# A nanobody against acylphosphatase, one substitution at a time

The nanobody covered the exposed face of a helix and the strands beside it on an acylphosphatase from Lactobacillales. This surface mixed aliphatic side chains and a tyrosine with serines, a glutamine and charged residues. All structures and binding effects here were computed rather than measured.

Target sequence: MKNYKIIVFGTVQGVGFRYTTKAIADNMGIKGIVRNQSDGTVYIEAQGNSLLLSQFISSIKAPKNPFAKVTKIDVSEIPVKTYNDFSVTY

Starting nanobody, numbered sequentially rather than by an antibody scheme: EVQLVESGGGVVQPGRSLRLSCAASGFTLSRSDMHWVRQAPGKGLEWIGNIFGKDFEVYNPSLKSLVTISRDDSTNTLYLQMNSLRAEDTAIYYCARAESYGARFEYWGKGTLVTVSS

Predicted starting complex, target first:
């Protein structure tokens, strides 16, 4: 069980990216959060096993939405937390 | 027929570097989400990192400073460069292609064994 802090750069705000991210996480059984940040990036915490998290990153990295574009992802490990679900926060 | 064949494993001393290769056939690497994954003796699978498209790599943060993934499109070959090898890096190393939907690795290589021992 790992928890990743993921910072997503690109055209990722105002294009439905957070809600798409939640849908992907819910489908995979990943728990955590997603929110916009004031610098235009998207902040994600995603908790799961290592292989599942790799697949989650691959899915968000190439969004199918033509208005969203990911140009960079920063990943770091954070302590495991308790989450009830994967939620969009503010 | 999709095939992935890893090579370049063997016994190496701690502190040394090693480059693993993954020869792909039946598909084009540059259009695929390719991963390196390893399994140490008696342990589960550990993700190392991926490469998808042009120069877009994401790494397991615990390994980020020790590994580099690259691809040679002219030979359709994926590489894993490992530096400053430690005994804990002893594992079978696999390359894998992720399916575009459903978040699973659909094709795996046979693996190549790396043993880090003095």
């Amino acid at each position: 069980m790992k928890n990743y802090k993921i910072i997503v750069f690109g055209t990722v705000q105002g294009v439905g990216f957070r809600y798409t991210t939640k849908a992907i996480a819910d489908n995979m059984g990943i728990k955590g959060i997603v929110r916009n940040q004031s610098d235009g990036t998207v902040y994600i915490e995603a908790q799961g096993n290592s292989l599942l998290l790799s697949q989650f990153i691959s899915s968000i990295k190439a969004p199918k939405n033509p208005f969203a574009k990911v140009t960079k992802i920063d990943v770091s490990e954070i302590p495991v937390k308790t989450y009830n679900d994967f939620s969009v926060t503010y | 027929e999709v095939q992935l064949v890893e090579s370049g494993g063997g016994v190496v001393q701690p502190g040394r570097s090693l480059r693993l290769s993954c020869a792909a056939s039946g598909f084009t690497l540059s259009r695929s989400d390719m991963h390196w994954v390893r399994q140490a003796p008696g342990k589960g699978l550990e993700w190392i990192g991926n490469i998808f498209g042009k120069d877009f790599e994401v790494y397991n943060p615990s390994l980020k400073s020790l590994v580099t993934i690259s691809r040679d499109d002219s030979t359709n070959t994926l590489y894993l460069q490992m530096n400053s090898l430690r005994a804990e890096d002893t594992a079978i190393y696999y390359c894998a292609r992720a399916e575009s939907y459903g978040a699973r690795f659909e094709y795996w290589g046979k693996g190549t064994l790396v043993t880090v021992s003095s």

In the starting model, binder Asp33, His35 and Asn50 hydrogen-bonded to Ser58 on the target helix, and framework Trp47 lay against target Tyr4, Ser54 and Ile57. Binder Phe56 and Pro61 reached the strands, while CDR3 met the helix around target Leu51 and Gln55. Each mutant was made from the baseline, the best design up to that point, and compared with it.

## 1. Phe105Met

Phe105Met gave a predicted gain in binding and became the baseline. In CDR3, the phenylalanine had rested against target Leu51 and Gln55, whereas methionine kept only Leu51. A flexible hydrophobic chain may fit that leucine better than a rigid ring does.

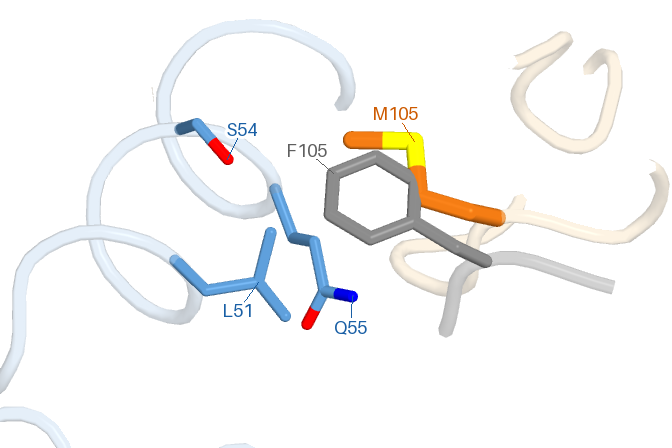
Phe105Met, with the old side chain in gray, the new one in orange, and target Leu51, Ser54 and Gln55 in blue. These views use one predicted model apiece and draw its polar contacts as dashes; only those that persist from model to model count as bonds in the text.

## 2. Arg104Phe

Arg104Phe was predicted to weaken binding greatly and was dropped. This CDR3 arginine only grazed target Gln55, yet the mutant could not be placed reliably on the target. So light a contact did not explain the loss.

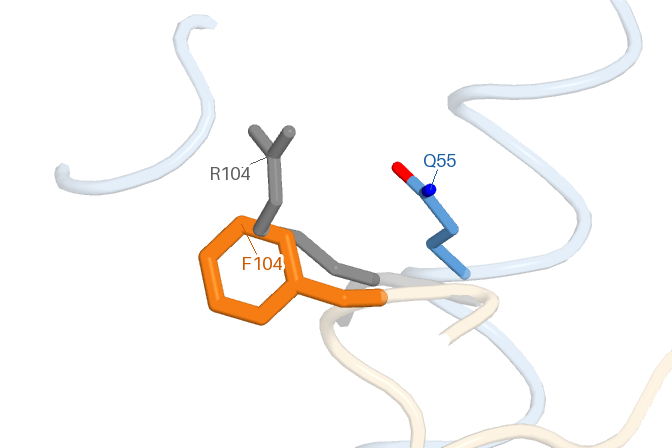
Arg104Phe beside target Gln55.

## 3. Asp33Leu

Predicted affinity decreased with Asp33Leu, so the CDR1 aspartate stayed. Leucine still touched target Ser58 but could not hydrogen-bond to it. Binder His35 also lost its packing against target Ser54, as did binder Trp47 against target Tyr4. The Ser58 hydroxyl probably prefers a polar partner, since covering a hydroxyl without satisfying it is costly.

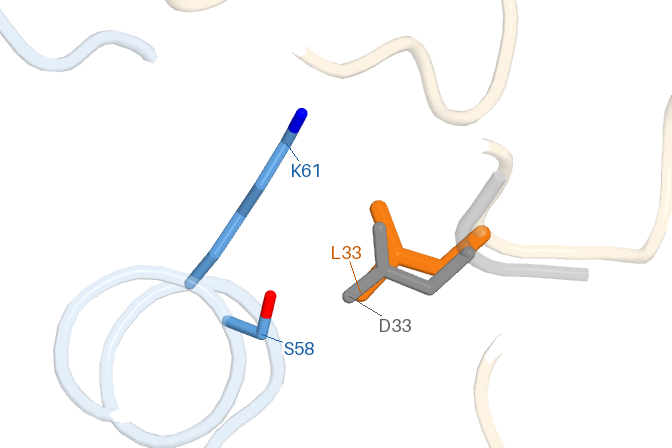
Asp33Leu with target Ser58 and Lys61.

## 4. Ala103Ser

Ala103Ser, in CDR3, brought a predicted loss and was set aside. Both residues lay against target Gln55, but packing disappeared between binder His35 and target Ser54, and between binder Phe52 and target Ala62. The backbone hydrogen bond from binder Phe56 to target Lys61 went too. The added hydroxyl may have shifted how the nanobody sat.

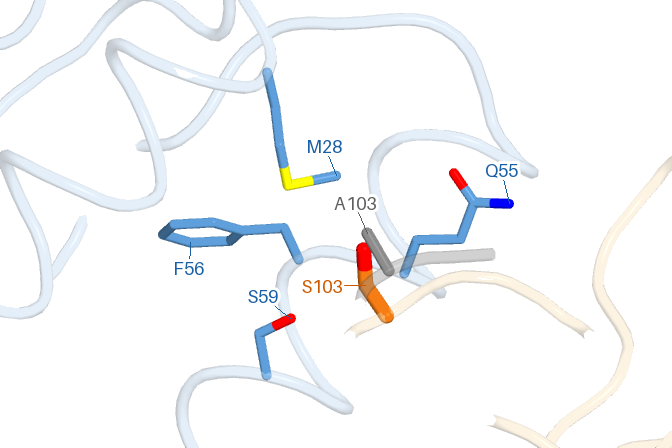
Ala103Ser among target Met28, Gln55, Phe56 and Ser59.

## 5. Val58Tyr

A large predicted loss followed Val58Tyr, leaving the baseline unchanged. The CDR2 valine had made a hydrophobic contact with target Ile57, and the mutant had no dependable modelled arrangement. Tyrosine was plausibly too bulky for a space suited to a short, branched side chain.

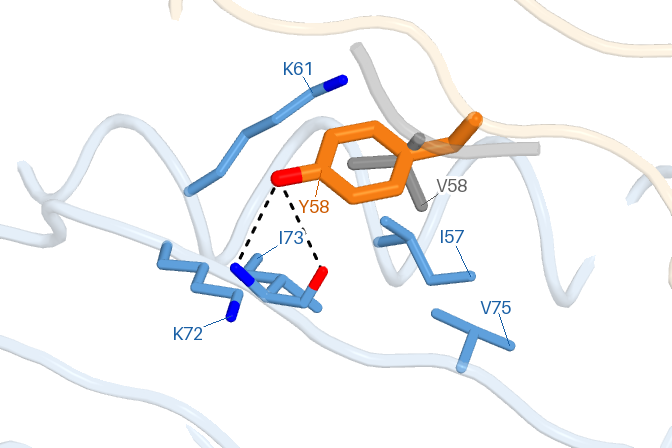
Val58Tyr with target Ile57, Lys61, Lys72, Ile73 and Val75.

## 6. Phe52Met

Phe52Met left predicted affinity essentially unchanged and was not adopted. At this CDR2 position, either side chain rested against target Lys61 and Ala62. Nonpolar contact with the lysine's carbon chain and the alanine apparently did not require a ring.

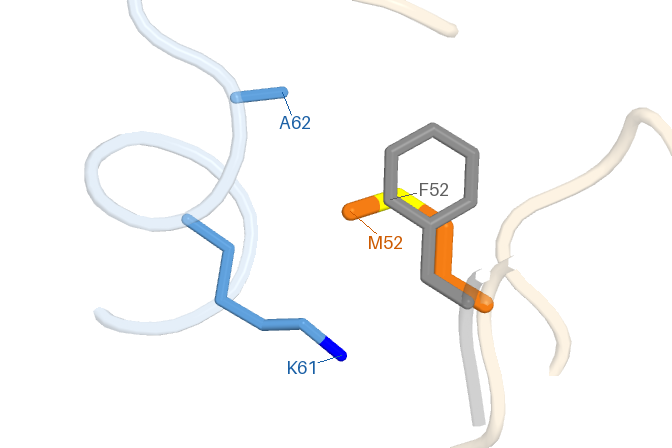
Phe52Met next to target Lys61 and Ala62.

## 7. Phe56Ala

With Phe56Ala, predicted affinity decreased sharply, and the phenylalanine was retained. This CDR2 residue had spanned target Lys61, Val70, Lys72 and Ile73, with a backbone hydrogen bond to Lys61. The mutant's position on the target was uncertain. A methyl group probably could not replace a ring that bridged helix and strand.

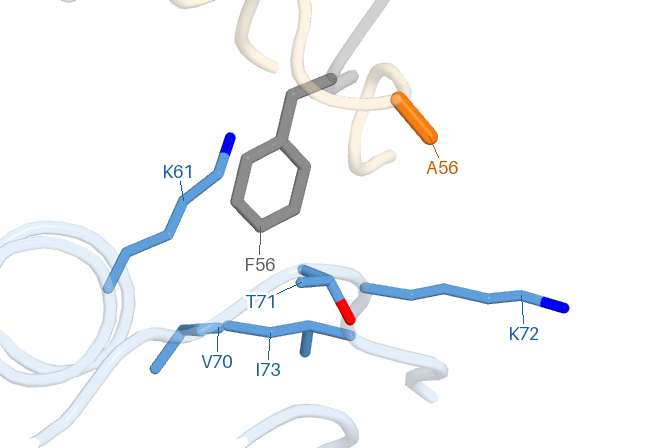
Phe56Ala with target Lys61 and the stretch from Val70 to Ile73.

## 8. Arg104Ser

Arg104Ser was predicted to weaken binding and was discarded. Serine, like arginine, only brushed target Gln55. Elsewhere, binder Tyr101 gained contact with target Ala62, while binder His35 lost its packing against target Ser54. These shifts suggested an indirect effect, perhaps through the shape of CDR3.

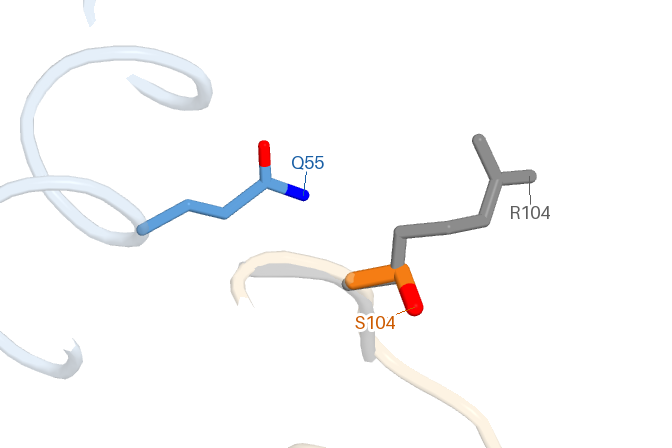
Arg104Ser near target Gln55.

## 9. Gly102Ser

Predicted affinity increased with Gly102Ser, which joined Phe105Met in the baseline. The CDR3 glycine had made marginal contact with target Ser59, and serine added an equally faint touch on target Met28. These contacts hardly explained the gain, though replacing a flexible glycine may have steadied the loop.

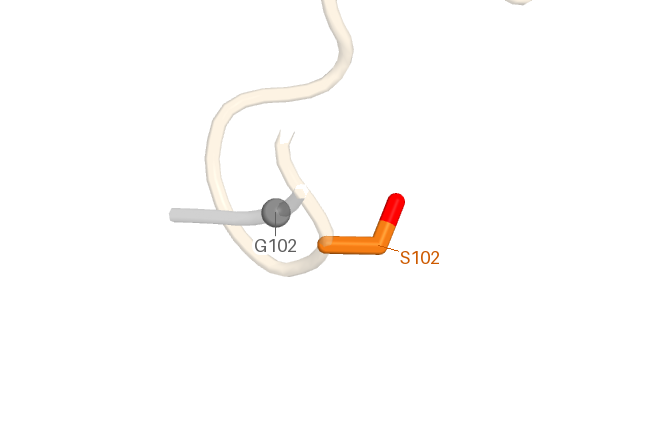
Gly102Ser, with no target residue near enough to be drawn.

## 10. Arg31Glu

Arg31Glu made no appreciable difference to predicted binding, and the baseline stood. Neither residue at this CDR1 position held a persistent contact with the target, which probably explained why reversing the charge was tolerated.

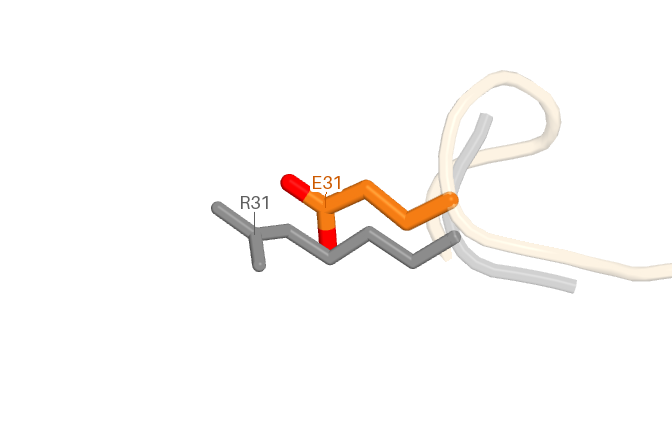
Arg31Glu, with no target residue within drawing range.

## 11. Arg104Val

Arg104Val produced a predicted loss and was not kept. The glancing contact with target Gln55 persisted, but binder Trp47 no longer lay against target Tyr4. As with serine, the visible change occurred away from the substitution itself.

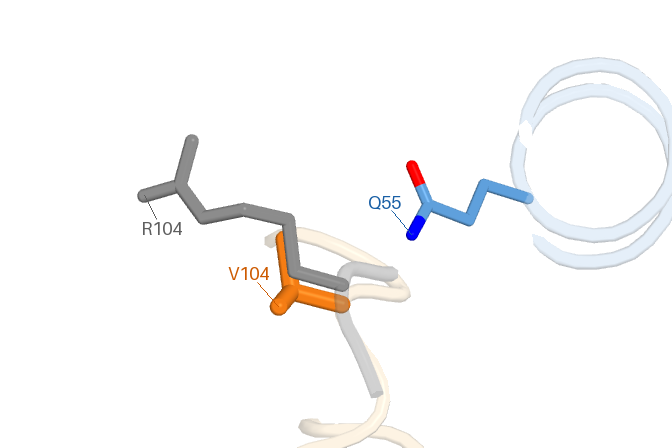
Arg104Val alongside target Gln55.

## 12. Tyr59Trp

Binding was predicted to weaken greatly with Tyr59Trp, so tyrosine remained. This CDR2 residue only skimmed target Val75, and the mutant yielded no trustworthy complex to inspect. The larger indole might have disturbed neighboring binder Val58 and Pro61, but the contacts could not establish that.

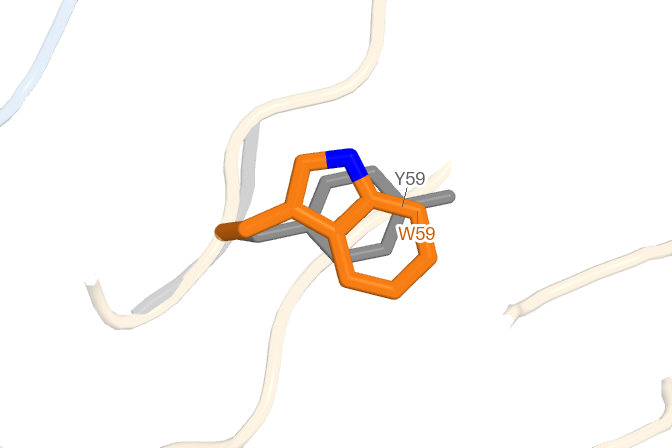
Tyr59Trp, with no target residue close enough to appear.

## 13. Arg104Asn

Arg104Asn decreased predicted affinity and was rejected. Asparagine kept the faint contact with target Gln55, so the contacts offered no explanation. Aromatic, aliphatic and polar replacements had all fared worse, suggesting that arginine's charge or long reach mattered.

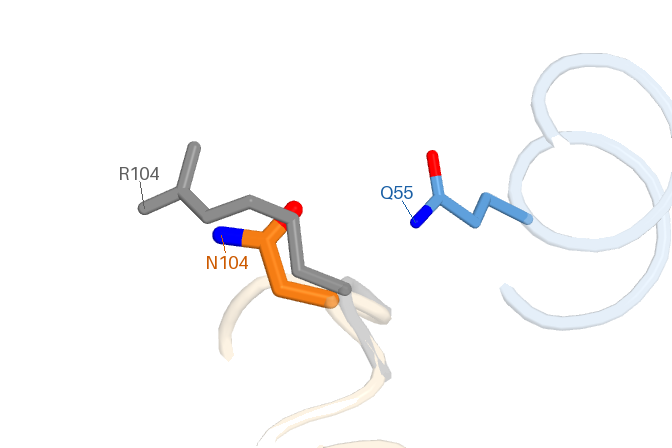
Arg104Asn with target Gln55.

## 14. Ala103Asn

Ala103Asn caused a large predicted loss, and alanine stayed. Asparagine gave up the packing against target Gln55, instead touching target Ser58 and hydrogen-bonding to target Ser59. Together with the serine mutant, this suggested a site suited to a small nonpolar residue, where a new hydrogen bond could not repay a poorer fit.

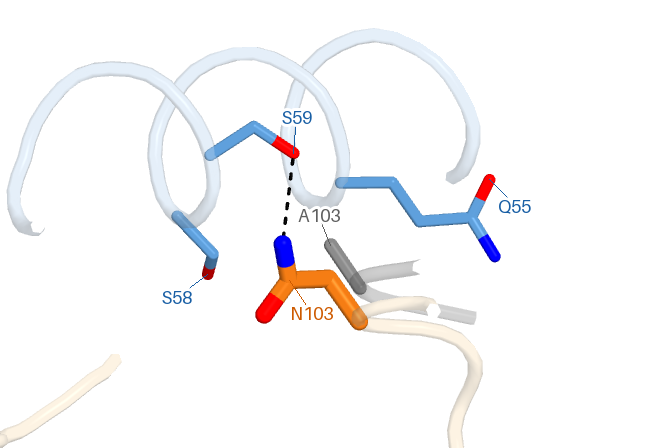
Ala103Asn with target Gln55, Ser58 and Ser59.

## 15. Met105Tyr

Predicted affinity decreased steeply with Met105Tyr, so the baseline kept methionine. Tyrosine preserved contact with target Leu51 and added a hydrogen bond to target Ser54. Binder Leu45 also reached Leu51, but binder Val58 lost contact with target Ile73. Since methionine outperformed both phenylalanine and tyrosine, a ring probably fitted poorly here.

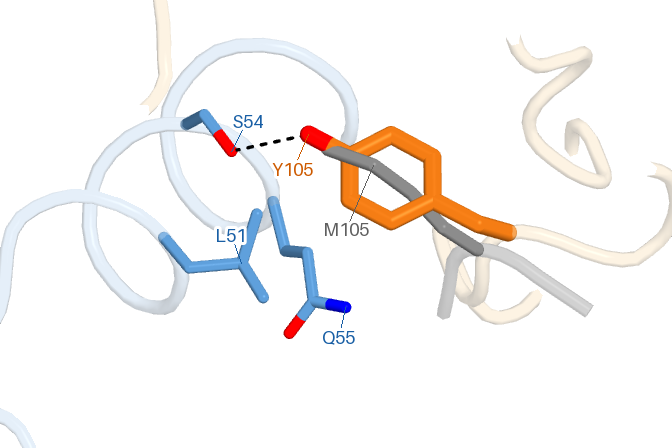
Met105Tyr facing target Leu51, Ser54 and Gln55.

## 16. Gly53Pro

Gly53Pro gave a large predicted gain and was carried forward. Neither residue at this CDR2 position touched the target consistently, but the interface rearranged. Binder Leu45, Trp47 and Phe52 gained packing against target Leu51, Ser50 and Ser58, respectively. Binder Phe56 lost its backbone hydrogen bond to target Lys61 and its contact with target Val70, and binder Val58 parted from Lys61. Proline restricts the backbone and may have held CDR2 in a shape that seated the nanobody better along the helix.

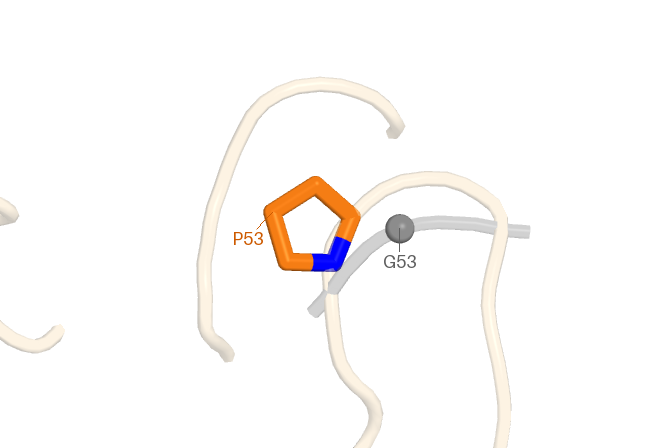
Gly53Pro, with no target residue near enough to show.

## The final design

The best design overall was Gly53Pro/Gly102Ser/Phe105Met, with a large predicted gain over the start and a confidently modelled interface.

Final sequence: EVQLVESGGGVVQPGRSLRLSCAASGFTLSRSDMHWVRQAPGKGLEWIGNIFPKDFEVYNPSLKSLVTISRDDSTNTLYLQMNSLRAEDTAIYYCARAESYSARMEYWGKGTLVTVSS

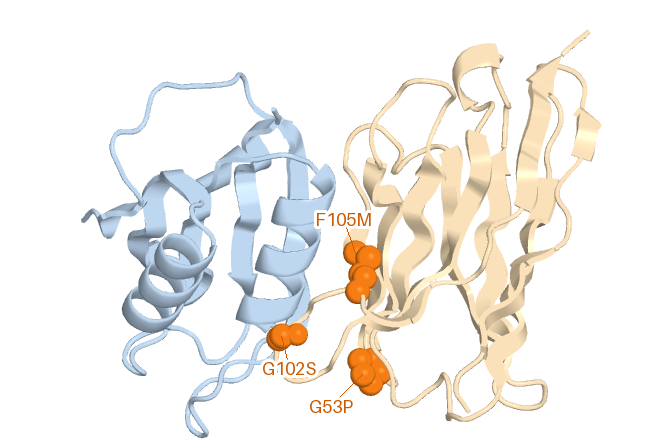
The whole final complex, with the target in pale blue, the binder in pale orange and the side chains of Gly53Pro/Gly102Ser/Phe105Met as orange spheres.

## What this target wants from a binder

The predictions favored nonpolar cover over the helix and strands. In the final model, binder Val37, Leu45 and Met105 gathered around target Leu51, with methionine preferred to the rings tried at 105. Binder Trp47 and a compact Val58 covered target Ile57, the large ring of binder Phe56 linked target Lys61 to the adjacent strand, and binder Pro61 lay against target Tyr4 and Val75 to Glu77. Binder position 52 accepted phenylalanine or methionine. The framework contacts were not tested by substitution.

Among polar contacts, the predictions favored a hydrogen-bonding partner for target Ser58, supplied by binder Asp33. Binder Asp55 also formed a salt bridge with target Lys61, though it was never varied. Within the binder's loops, the preferred residues were proline at 53 and serine at 102 in place of glycines, a small alanine at 103 and arginine at 104.

The predictions argued against enlarging binder Val58 or Tyr59, trimming Phe56, making Asp33 hydrophobic, putting larger polar residues at 103 or replacing Arg104. New hydrogen bonds from positions 103 and 105 accompanied large predicted losses, so fit and loop shape appeared to matter more than extra polar contacts.